The target is a protein from Marinilabiliaceae annotated as "polyketide cyclase / dehydrase and lipid transport", possibly one domain of it.

Target sequence: MTRFESEIKDVNQPASAIYQVLSNFDNFDHLLPEDKISNWQSFGDSCRFEVVGLGQFGLKIVNKDADKMVKYTADGSVPFNFFLWVQLKEIDSSTTKIKVTLDADLNPMLKMVASGPLKKFVGLLAEAIASHTY

Starting nanobody, numbered sequentially along the chain: QVQLQESGGGLVQAGGSLRLSCAASGNTIENYAMGWYRQAPGKEREFVAGIWKDYTGYADSVKGRFTISRDNAKNTVYLQMNSLKPEDTAVYYCAAVEHKRDLWYWGQGTQVTVSS

Predicted starting complex, target first:
């Protein structure tokens, strides 16, 4: 597994508010970069969307730890297996720190081609969570 | 299953250019990550360039000089090699990878020799 981590981000929200968004894809669609993502569909614990230049993708929730972590994996046909999770640490009643982590099963060629875009995606997701309107 | 056949290798003077082609048959290149590896005498096979969907990647030693591309209609991947150096002398192999099955397919290689 090849691991990508975001910077730790401060979010001016209690962990519960962030968790409610991350644990239900009905609330998730504005977290993804709109210039790269289209045709968003949510089914609660799973989703489908189009990535510009790549085609259709899907996610499903595979682990929920209330107010502390949500973990996702690929749903549907995907080019590589992966796990994506967001860790939450509430600092006080109005501030939470978050980190986004991606573990991707990349062969040596995909590692050379996809690592840059995947690291950027992880950082963009963390930024979107931090800047989201709750 | 995919079969790969490289062409376009040869002898060229330093500073020159070559364009390698990798013709695929048996399956569409759109189903694979496609790439070029090279092996100089006495060295391990090393990554040169790869293409997957709209993403490309290059070894640091070739960035800015080599360009990978594909033509899905011709089922062919290309490597444009500019500003060639003697250090680029190697057998160049086309590779296709079906990642979920961890299956690698290789061409037989084409020799590139860069004289000073």
């Amino acid at each position: 597994m090849t691991r990508f981590e975001s910077e730790i981000k401060d979010v001016n929200q209690p962990a519960s508010a962030i968790y409610q968004v991350l644990s239900n894809f009905d609330n998730f669609d504005h977290l993804l970069p709109e210039d790269k993502i289209s045709n968003w569909q949510s089914f609660g614990d799973s989703c489908r969307f189009e990535v510009v230049g790549l085609g259709q993708f899907g996610l499903k929730i595979v682990n929920k730890d209330a107010d502390k972590m949500v973990k996702y994996t690929a749903d549907g046909s995907v080019p590589f297996n992966f796990f994506l999770w967001v860790q939450l640490k509430e600092i006080d009643s109005s501030t939470t720190k978050i980190k986004v982590t991606l573990d991707a099963d990349l062969n040596p060629m995909l590692k050379m081609v996809a690592s840059g875009p995947l690291k950027k995606f992880v950082g963009l997701l963390a930024e979107a969570i931090a800047s989201h309107t709750y | 299953q995919v079969q790969l056949q490289e062409s376009g290798g040869g002898l060229v003077q330093a500073g020159g250019s070559l364009r390698l082609s990798c013709a695929a048959s048996g399956n569409t290149i759109e189903n694979y990550a496609m790439g070029w590896y090279r092996q100089a005498p006495g060295k391990e096979r090393e990554f040169v360039a790869g293409i997957w969907k709209d993403y490309t990647g290059y070894a640091d030693s070739v960035k800015g000089r080599f360009t990978i591309s594909r033509d899905n209609a011709k089922n062919t991947v290309y490597l444009q090699m500019n500003s060639l150096k003697p250090e680029d002398t190697a057998v160049y192999y086309c590779a296709a990878v079906e990642h979920k099955r961890d299956l690698w397919y290789w061409g037989q290689g084409t020799q590139v020799t860069v004289s000073s």

All structures and outcomes here are computed predictions, and no affinity has been measured.

## Round 1

How does the starting nanobody respond to Lys53Val + Val97Phe + Lys100Leu, in CDR2 and CDR3?

Predicted affinity decreases sharply. Val53 still meets the target's Leu54, Phe97 trades target Met109 for Leu110, and Leu100 shifts from target Val78 to Ser77. Binder Phe47 gains Met109, but binder Asp54, Tyr55 and His99 each lose a contact. The greasier side chains seem to unsettle the fit, though no single swap can be blamed. The starting design remains the baseline.

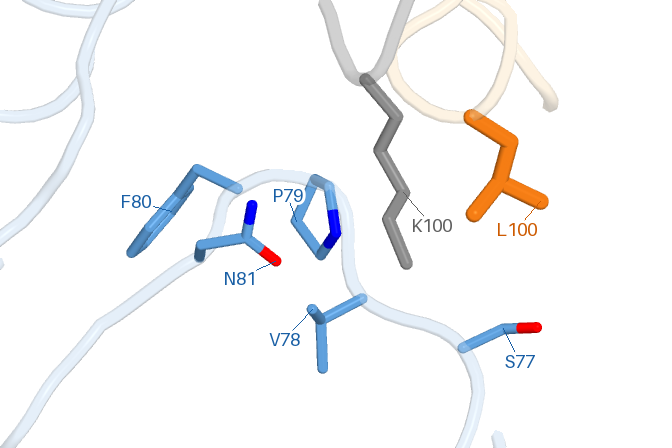
Lys100Leu beside target residues Ser77 to Asn81, with the old side chain gray, the new one orange and the target blue. Here and below, any dashes link polar atoms that lie close in one sampled model; only those that persist from model to model count as bonds in the text.

## Round 2

What does Tyr55Leu do in CDR2?

It is predicted to boost binding and becomes the baseline. The tyrosine lay against the target's Leu54 and Pro117, and leucine keeps both while adding Ala114. A branched aliphatic side chain probably fits this nonpolar patch between strand and helix better than a flat ring does.

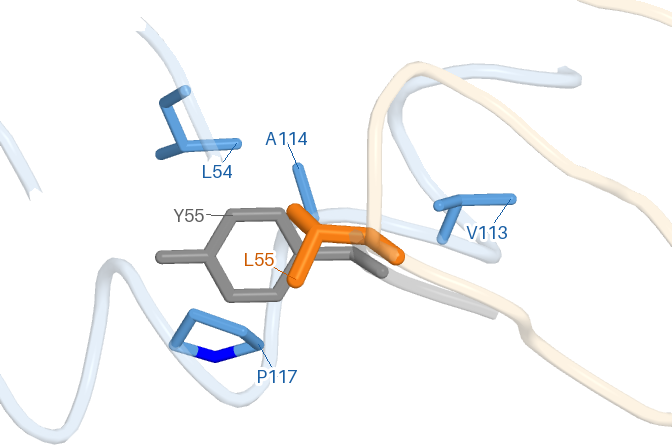
Tyr55Leu with target Leu54, Val113, Ala114 and Pro117.

## Round 3

How does Gly50Ser, also in CDR2, compare?

It ranks lower and is dropped. The glycine only grazed target Val113. Serine touches target Met109 and hydrogen-bonds to its backbone, while binder Trp52 gains Val113. The added contacts do not explain the decline, although even a small side chain may crowd the target's helix here.

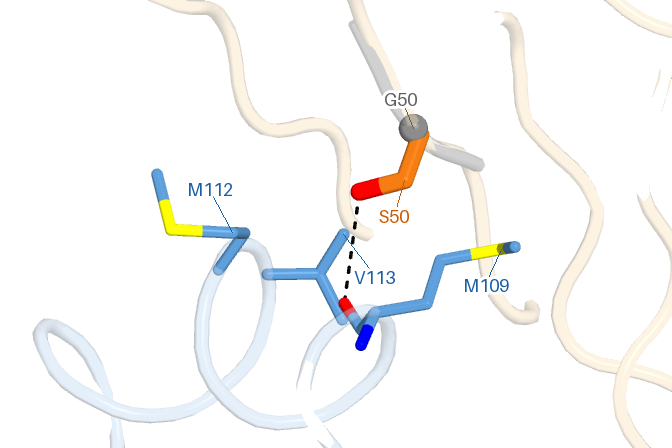
Gly50Ser with target Met109, Met112 and Val113.

## Round 4

What follows from Asp102Met in CDR3?

Predicted affinity falls steeply, so Asp102 stays. The aspartate sat at the fringe of target Asn107 and Pro108, whereas methionine rests against Val113 and Ala114 with the nanobody docked differently. A hydrophobic side chain at this edge may favor a competing, poorer arrangement.

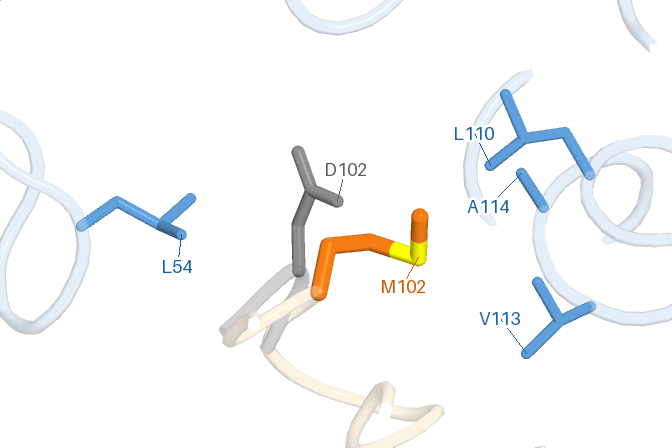
Asp102Met with target Leu54, Leu110, Val113 and Ala114, the old binder laid onto the new pose.

## Round 5

How does the design fare with Gly50Asp?

It ranks far lower and is set aside. Glycine had only a faint contact with target Val113, and with aspartate the nanobody cannot be placed reliably at all. Together with the serine result, this suggests little spare room, and burying a charge against a nonpolar helix would add to the cost.

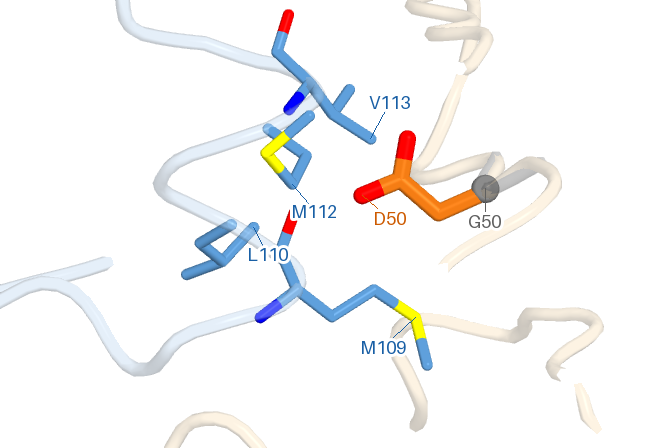
Gly50Asp laid onto the earlier design's pose, with target Met109, Leu110, Met112 and Val113.

## Round 6

What is the effect of Ala33Leu + Gly35Lys + Leu55Ser, across CDR1 and CDR2?

The set is predicted to diminish binding greatly, and the baseline holds. Before, Ala33 touched target Met109 and Leu110, Gly35 skimmed Met109, and Leu55 covered its nonpolar patch. Afterward, no dependable complex emerges. Crowding near Met109, a buried charge and the missing leucine are all plausible causes that this round cannot separate.

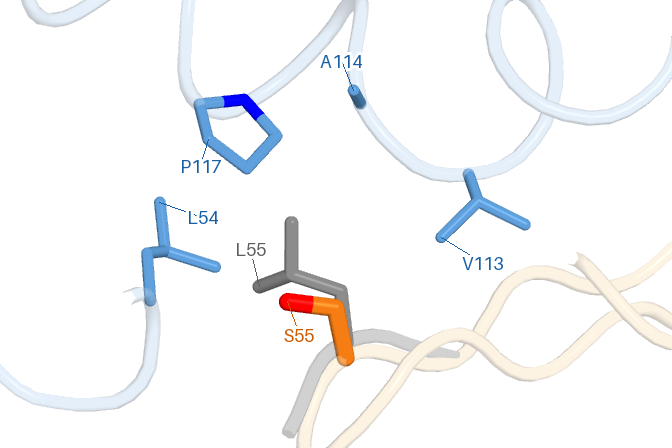
Leu55Ser laid onto the earlier design's pose, with target Leu54, Val113, Ala114 and Pro117.

## Round 7

Where does Ala33Val + His99Ser, in CDR1 and CDR3, leave the design?

Predicted affinity increases, and both swaps enter the baseline. Val33 meets target Met109 and Leu110 as alanine did, with more nonpolar bulk. In the outgoing baseline, His99 leaned on target Pro79 and Leu110 and hydrogen-bonded to the Pro79 backbone. Ser99 gives up the packing but keeps that bond, and the backbones of both Ser99 and binder Glu98 now bond to target Asn107. The smaller residue may let CDR3 settle closer, though the credit belongs to the pair.

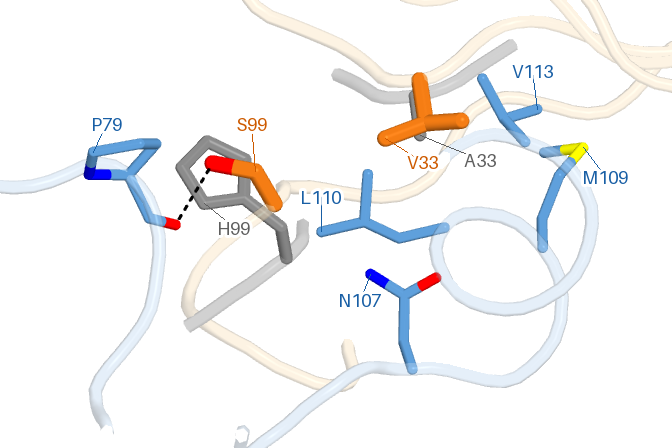
His99Ser + Ala33Val with target Pro79, Asn107, Met109, Leu110 and Val113.

## Round 8

What happens with Lys100Arg in CDR3?

The ranking is essentially unchanged, and lysine stays for now. Lys100 lay along target Pro79 and Phe80, while arginine lies along Val78 and Pro79 and hydrogen-bonds to the Val78 backbone. Both are long and positively charged, and the new bond may simply offset the lost Phe80 contact.

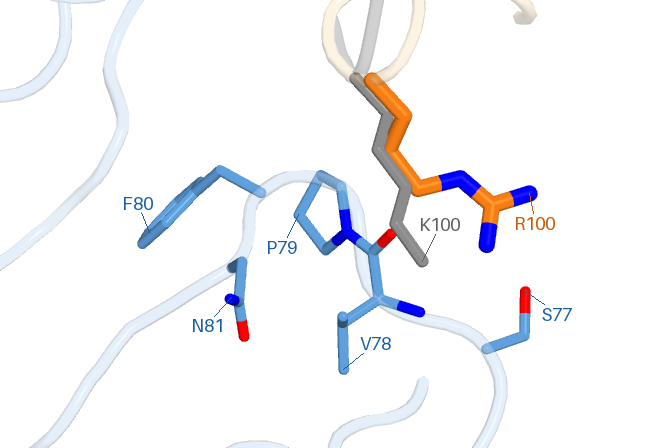
Lys100Arg with the target loop from Ser77 to Asn81.

## Round 9

What about Thr28Ser in CDR1?

Predicted affinity stays about level, and the swap is not kept. Neither residue makes a lasting contact with the target, so removing a methyl group here probably has little to act on.

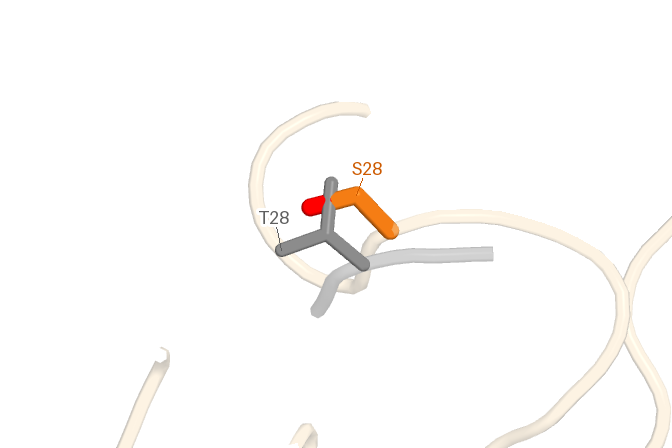
Thr28Ser, with no target residue close enough to be drawn.

## Round 10

How does Trp52Tyr in CDR2 affect the design?

It ranks about the same, so the baseline keeps tryptophan. Trp52 spans target Leu54, Pro79, Phe80 and Leu110. Tyrosine reaches all but Phe80, and binder Leu55 picks up Val113. Either aromatic ring appears able to cover this hydrophobic surface.

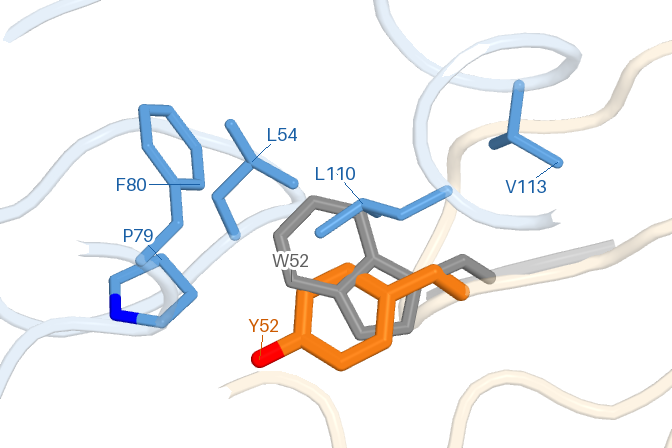
Trp52Tyr with target Leu54, Pro79, Phe80, Leu110 and Val113.

## Round 11

What comes of Leu55Ser + Lys100Gln + Asp102Glu, in CDR2 and CDR3?

This combination is predicted to diminish binding and is discarded. Ser55 exchanges packing against target Leu54, Ala114 and Pro117 for a hydrogen bond to the Val113 backbone, while binder Trp52 gains Ala114. Gln100 keeps Pro79, loses Phe80 and bonds to the Val78 backbone, and Glu102 remains peripheral near Pro108. Losing the leucine's nonpolar cover is a likely cost, but it is not isolated here.

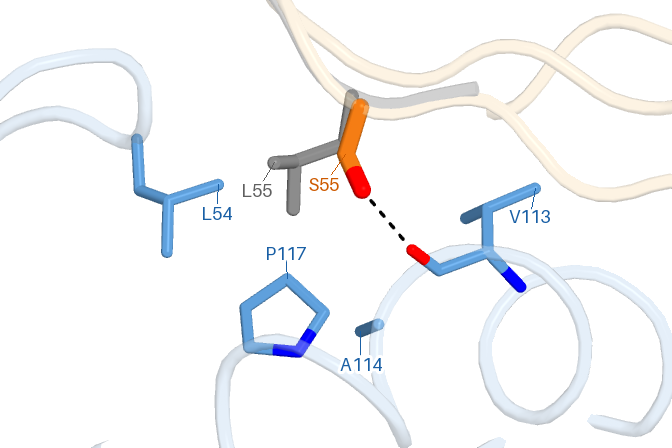
Leu55Ser with target Leu54, Val113, Ala114 and Pro117.

## Round 12

How does Gly35Leu + Gly50Tyr, in CDR1 and CDR2, turn out?

It ranks far below the baseline and goes no further. Both glycines lightly brushed target Met109, with Gly50 also near Val113, and the variant has no trustworthy docked position. Such light contacts can look like gaps to fill, but the glycines more likely leave space that the target's helix needs.

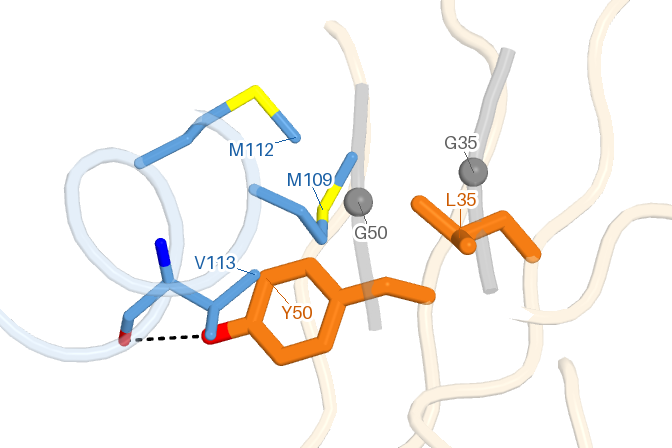
Gly50Tyr + Gly35Leu with target Met109, Met112 and Val113.

## Round 13

What does Val33Ala + Gly35Ser do within CDR1?

Predicted affinity decreases greatly, so Val33 and Gly35 remain. Alanine holds target Met109 but loses Leu110, and Ser35 presses on Met109 where glycine hardly reached it. Binder Phe47 loses Met109, and binder Glu98 loses its backbone bond to Asn107. Serine may displace the methionine while alanine supports the helix less well, but their shares are unknown.

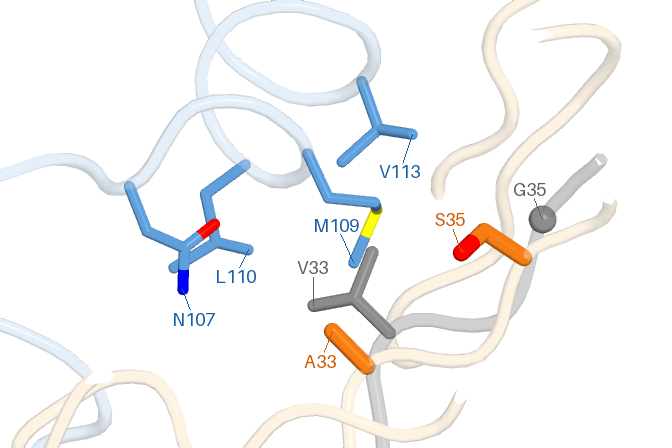
Val33Ala + Gly35Ser with target Asn107, Met109, Leu110 and Val113.

## Round 14

How does Lys100Arg + Arg101Ser + Trp104Tyr, all in CDR3, compare?

The trio ranks higher and becomes the baseline. Arg100 keeps target Pro79, gives up Phe80, and hydrogen-bonds to Asn81 and the Val78 backbone. Ser101 makes a backbone bond to target Asn107, which Arg101 only grazed. Tyr104 retains tryptophan's contacts with Pro108 and Met109 and adds a bond to the Met109 backbone.

Binder Tyr37 and Ala95 also close in on Met109, and Ser99 on Pro79, suggesting a snugger fit. Since Lys100Arg alone made little difference, the gain probably needs one or both of the other swaps.

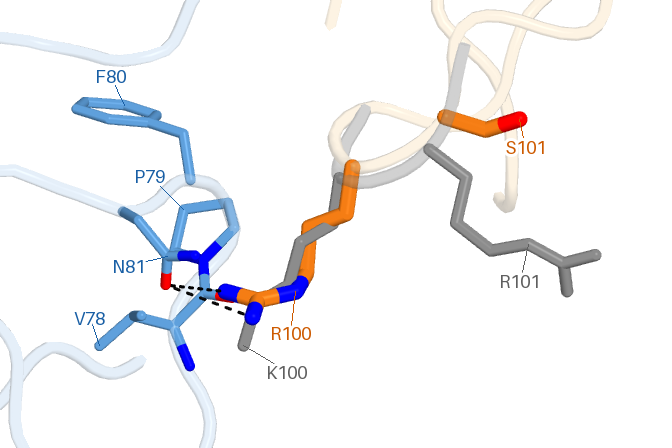
Lys100Arg + Arg101Ser with target Val78, Pro79, Phe80 and Asn81.

## Round 15

What is the result of Val97Thr + Arg100Tyr in CDR3?

Predicted affinity decreases, and neither swap is adopted. Thr97 keeps target Met109 but loses Asn107. Tyr100 forfeits arginine's bonds to target Val78 and Asn81 and only skims Pro79. A rigid ring may follow this loop less well than a flexible chain, though the more polar residue at 97 could also contribute.

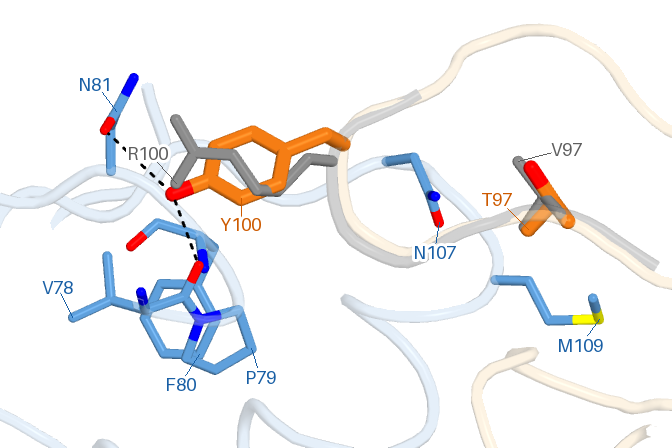
Arg100Tyr + Val97Thr with target Val78 to Asn81, Asn107 and Met109.

## Round 16

How does the design take Lys53Asn + Gly57Leu + Asp102Gln, in CDR2 and CDR3?

It ranks much lower, leaving the baseline in place. Asn53 keeps target Leu54 and adds a bond to its backbone. Leu57 and Gln102 turn faint contacts into closer ones, the first with target Met112 and Val113, the second with Asn107. Binder Trp52 and Leu55 gain helix contacts too, while Ala95 loses Met109. These mostly added contacts do not account for so large a drop.

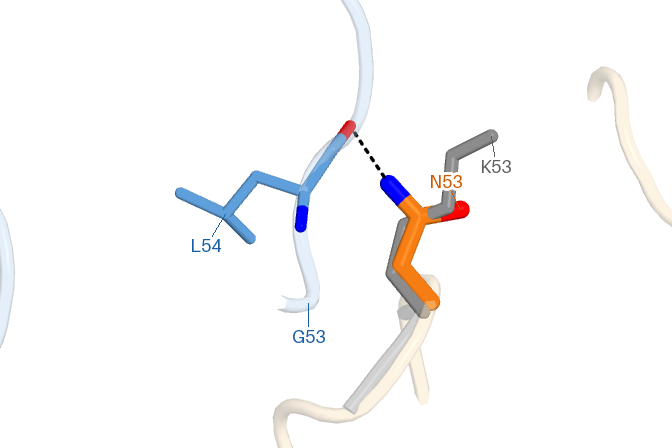
Lys53Asn with target Gly53 and Leu54.

## Round 17

What does Tyr104Phe do in CDR3?

Predicted affinity hardly moves, and tyrosine is retained. Phenylalanine lies against target Pro108 and Met109 just as tyrosine does, but lacks the hydrogen bond to the Met109 backbone. The ring therefore seems to matter more than its hydroxyl.

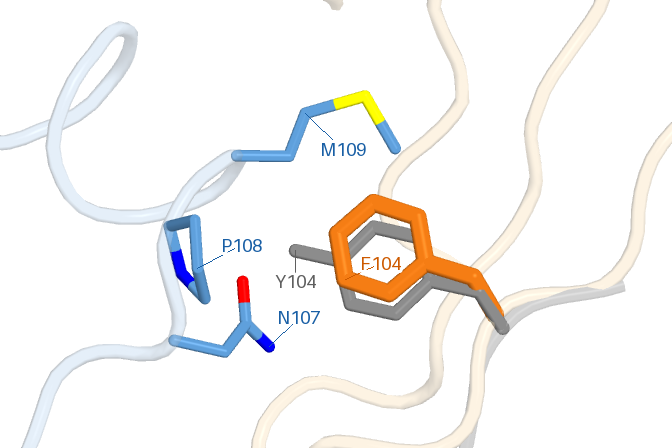
Tyr104Phe with target Asn107, Pro108 and Met109.

## Round 18

What happens with Leu55Gly in CDR2?

It is predicted to diminish binding, so leucine stays. Glycine loses target Leu54, Ala114 and Pro117 and is left just brushing Val113. This single swap supports the inference that the patch rewards a well-fitted nonpolar side chain.

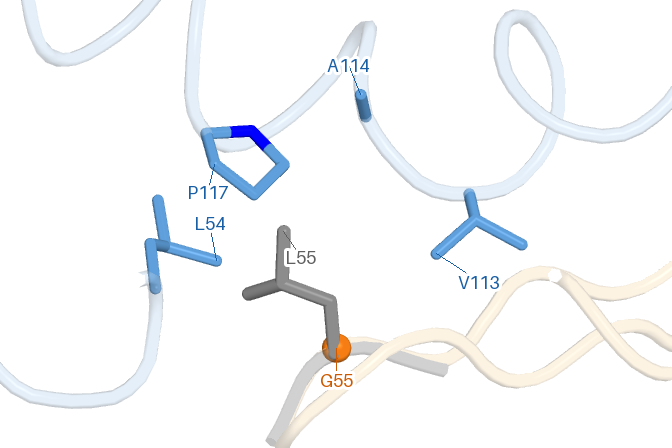
Leu55Gly with target Leu54, Val113, Ala114 and Pro117.

## What this target wants

The best design is the baseline from round 14, carrying Ala33Val + Tyr55Leu + His99Ser + Lys100Arg + Arg101Ser + Trp104Tyr. It ranks far higher than the start, and its interface is predicted with confidence.

Final sequence: QVQLQESGGGLVQAGGSLRLSCAASGNTIENYVMGWYRQAPGKEREFVAGIWKDLTGYADSVKGRFTISRDNAKNTVYLQMNSLKPEDTAVYYCAAVESRSDLYYWGQGTQVTVSS

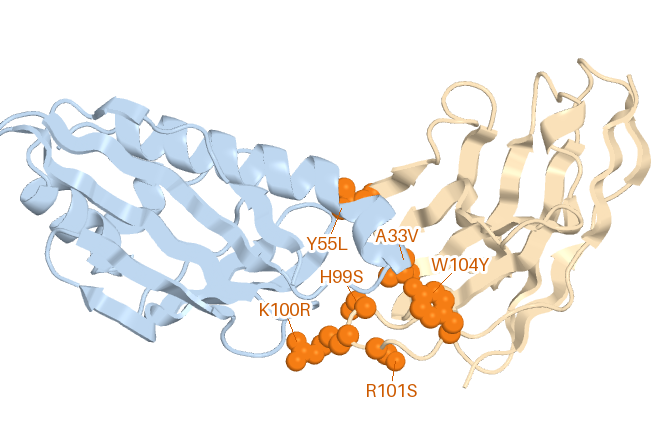
The whole final complex, with the target pale blue, the binder pale orange and the side chains that differ from the start as orange spheres.

The predictions favor a close, largely nonpolar fit around the target's helical Met109, supplied by binder Val33, Tyr37, Phe47, Ala95, Val97 and an aromatic ring at 104, either tyrosine or phenylalanine. In CDR2 they favor tryptophan or tyrosine at 52, spanning target Leu54, Pro79 and Leu110, and leucine at 55, against target Leu54, Ala114 and Pro117. Leucine at 55 is the only gain traced to a single swap.

Along the target's loops, the favored design uses hydrogen bonds. The backbones of binder Glu98, Ser99 and Ser101 engage target Asn107, Ser99 also bonds to Pro79, and Arg100 reaches Val78 and Asn81. Small serines at 99 and 101 and a long, flexible residue at 100 suit this arrangement, although the serines were introduced only alongside other swaps.

The predictions argue against replacing binder Gly50, stripping the side chain from 55, or putting methionine at 102. Gly35 also looks best left alone, though it was changed only in combinations. Extra contacts and hydrogen bonds often come with a lower rank here, so the predictions favor leaving the target's helix room to sit.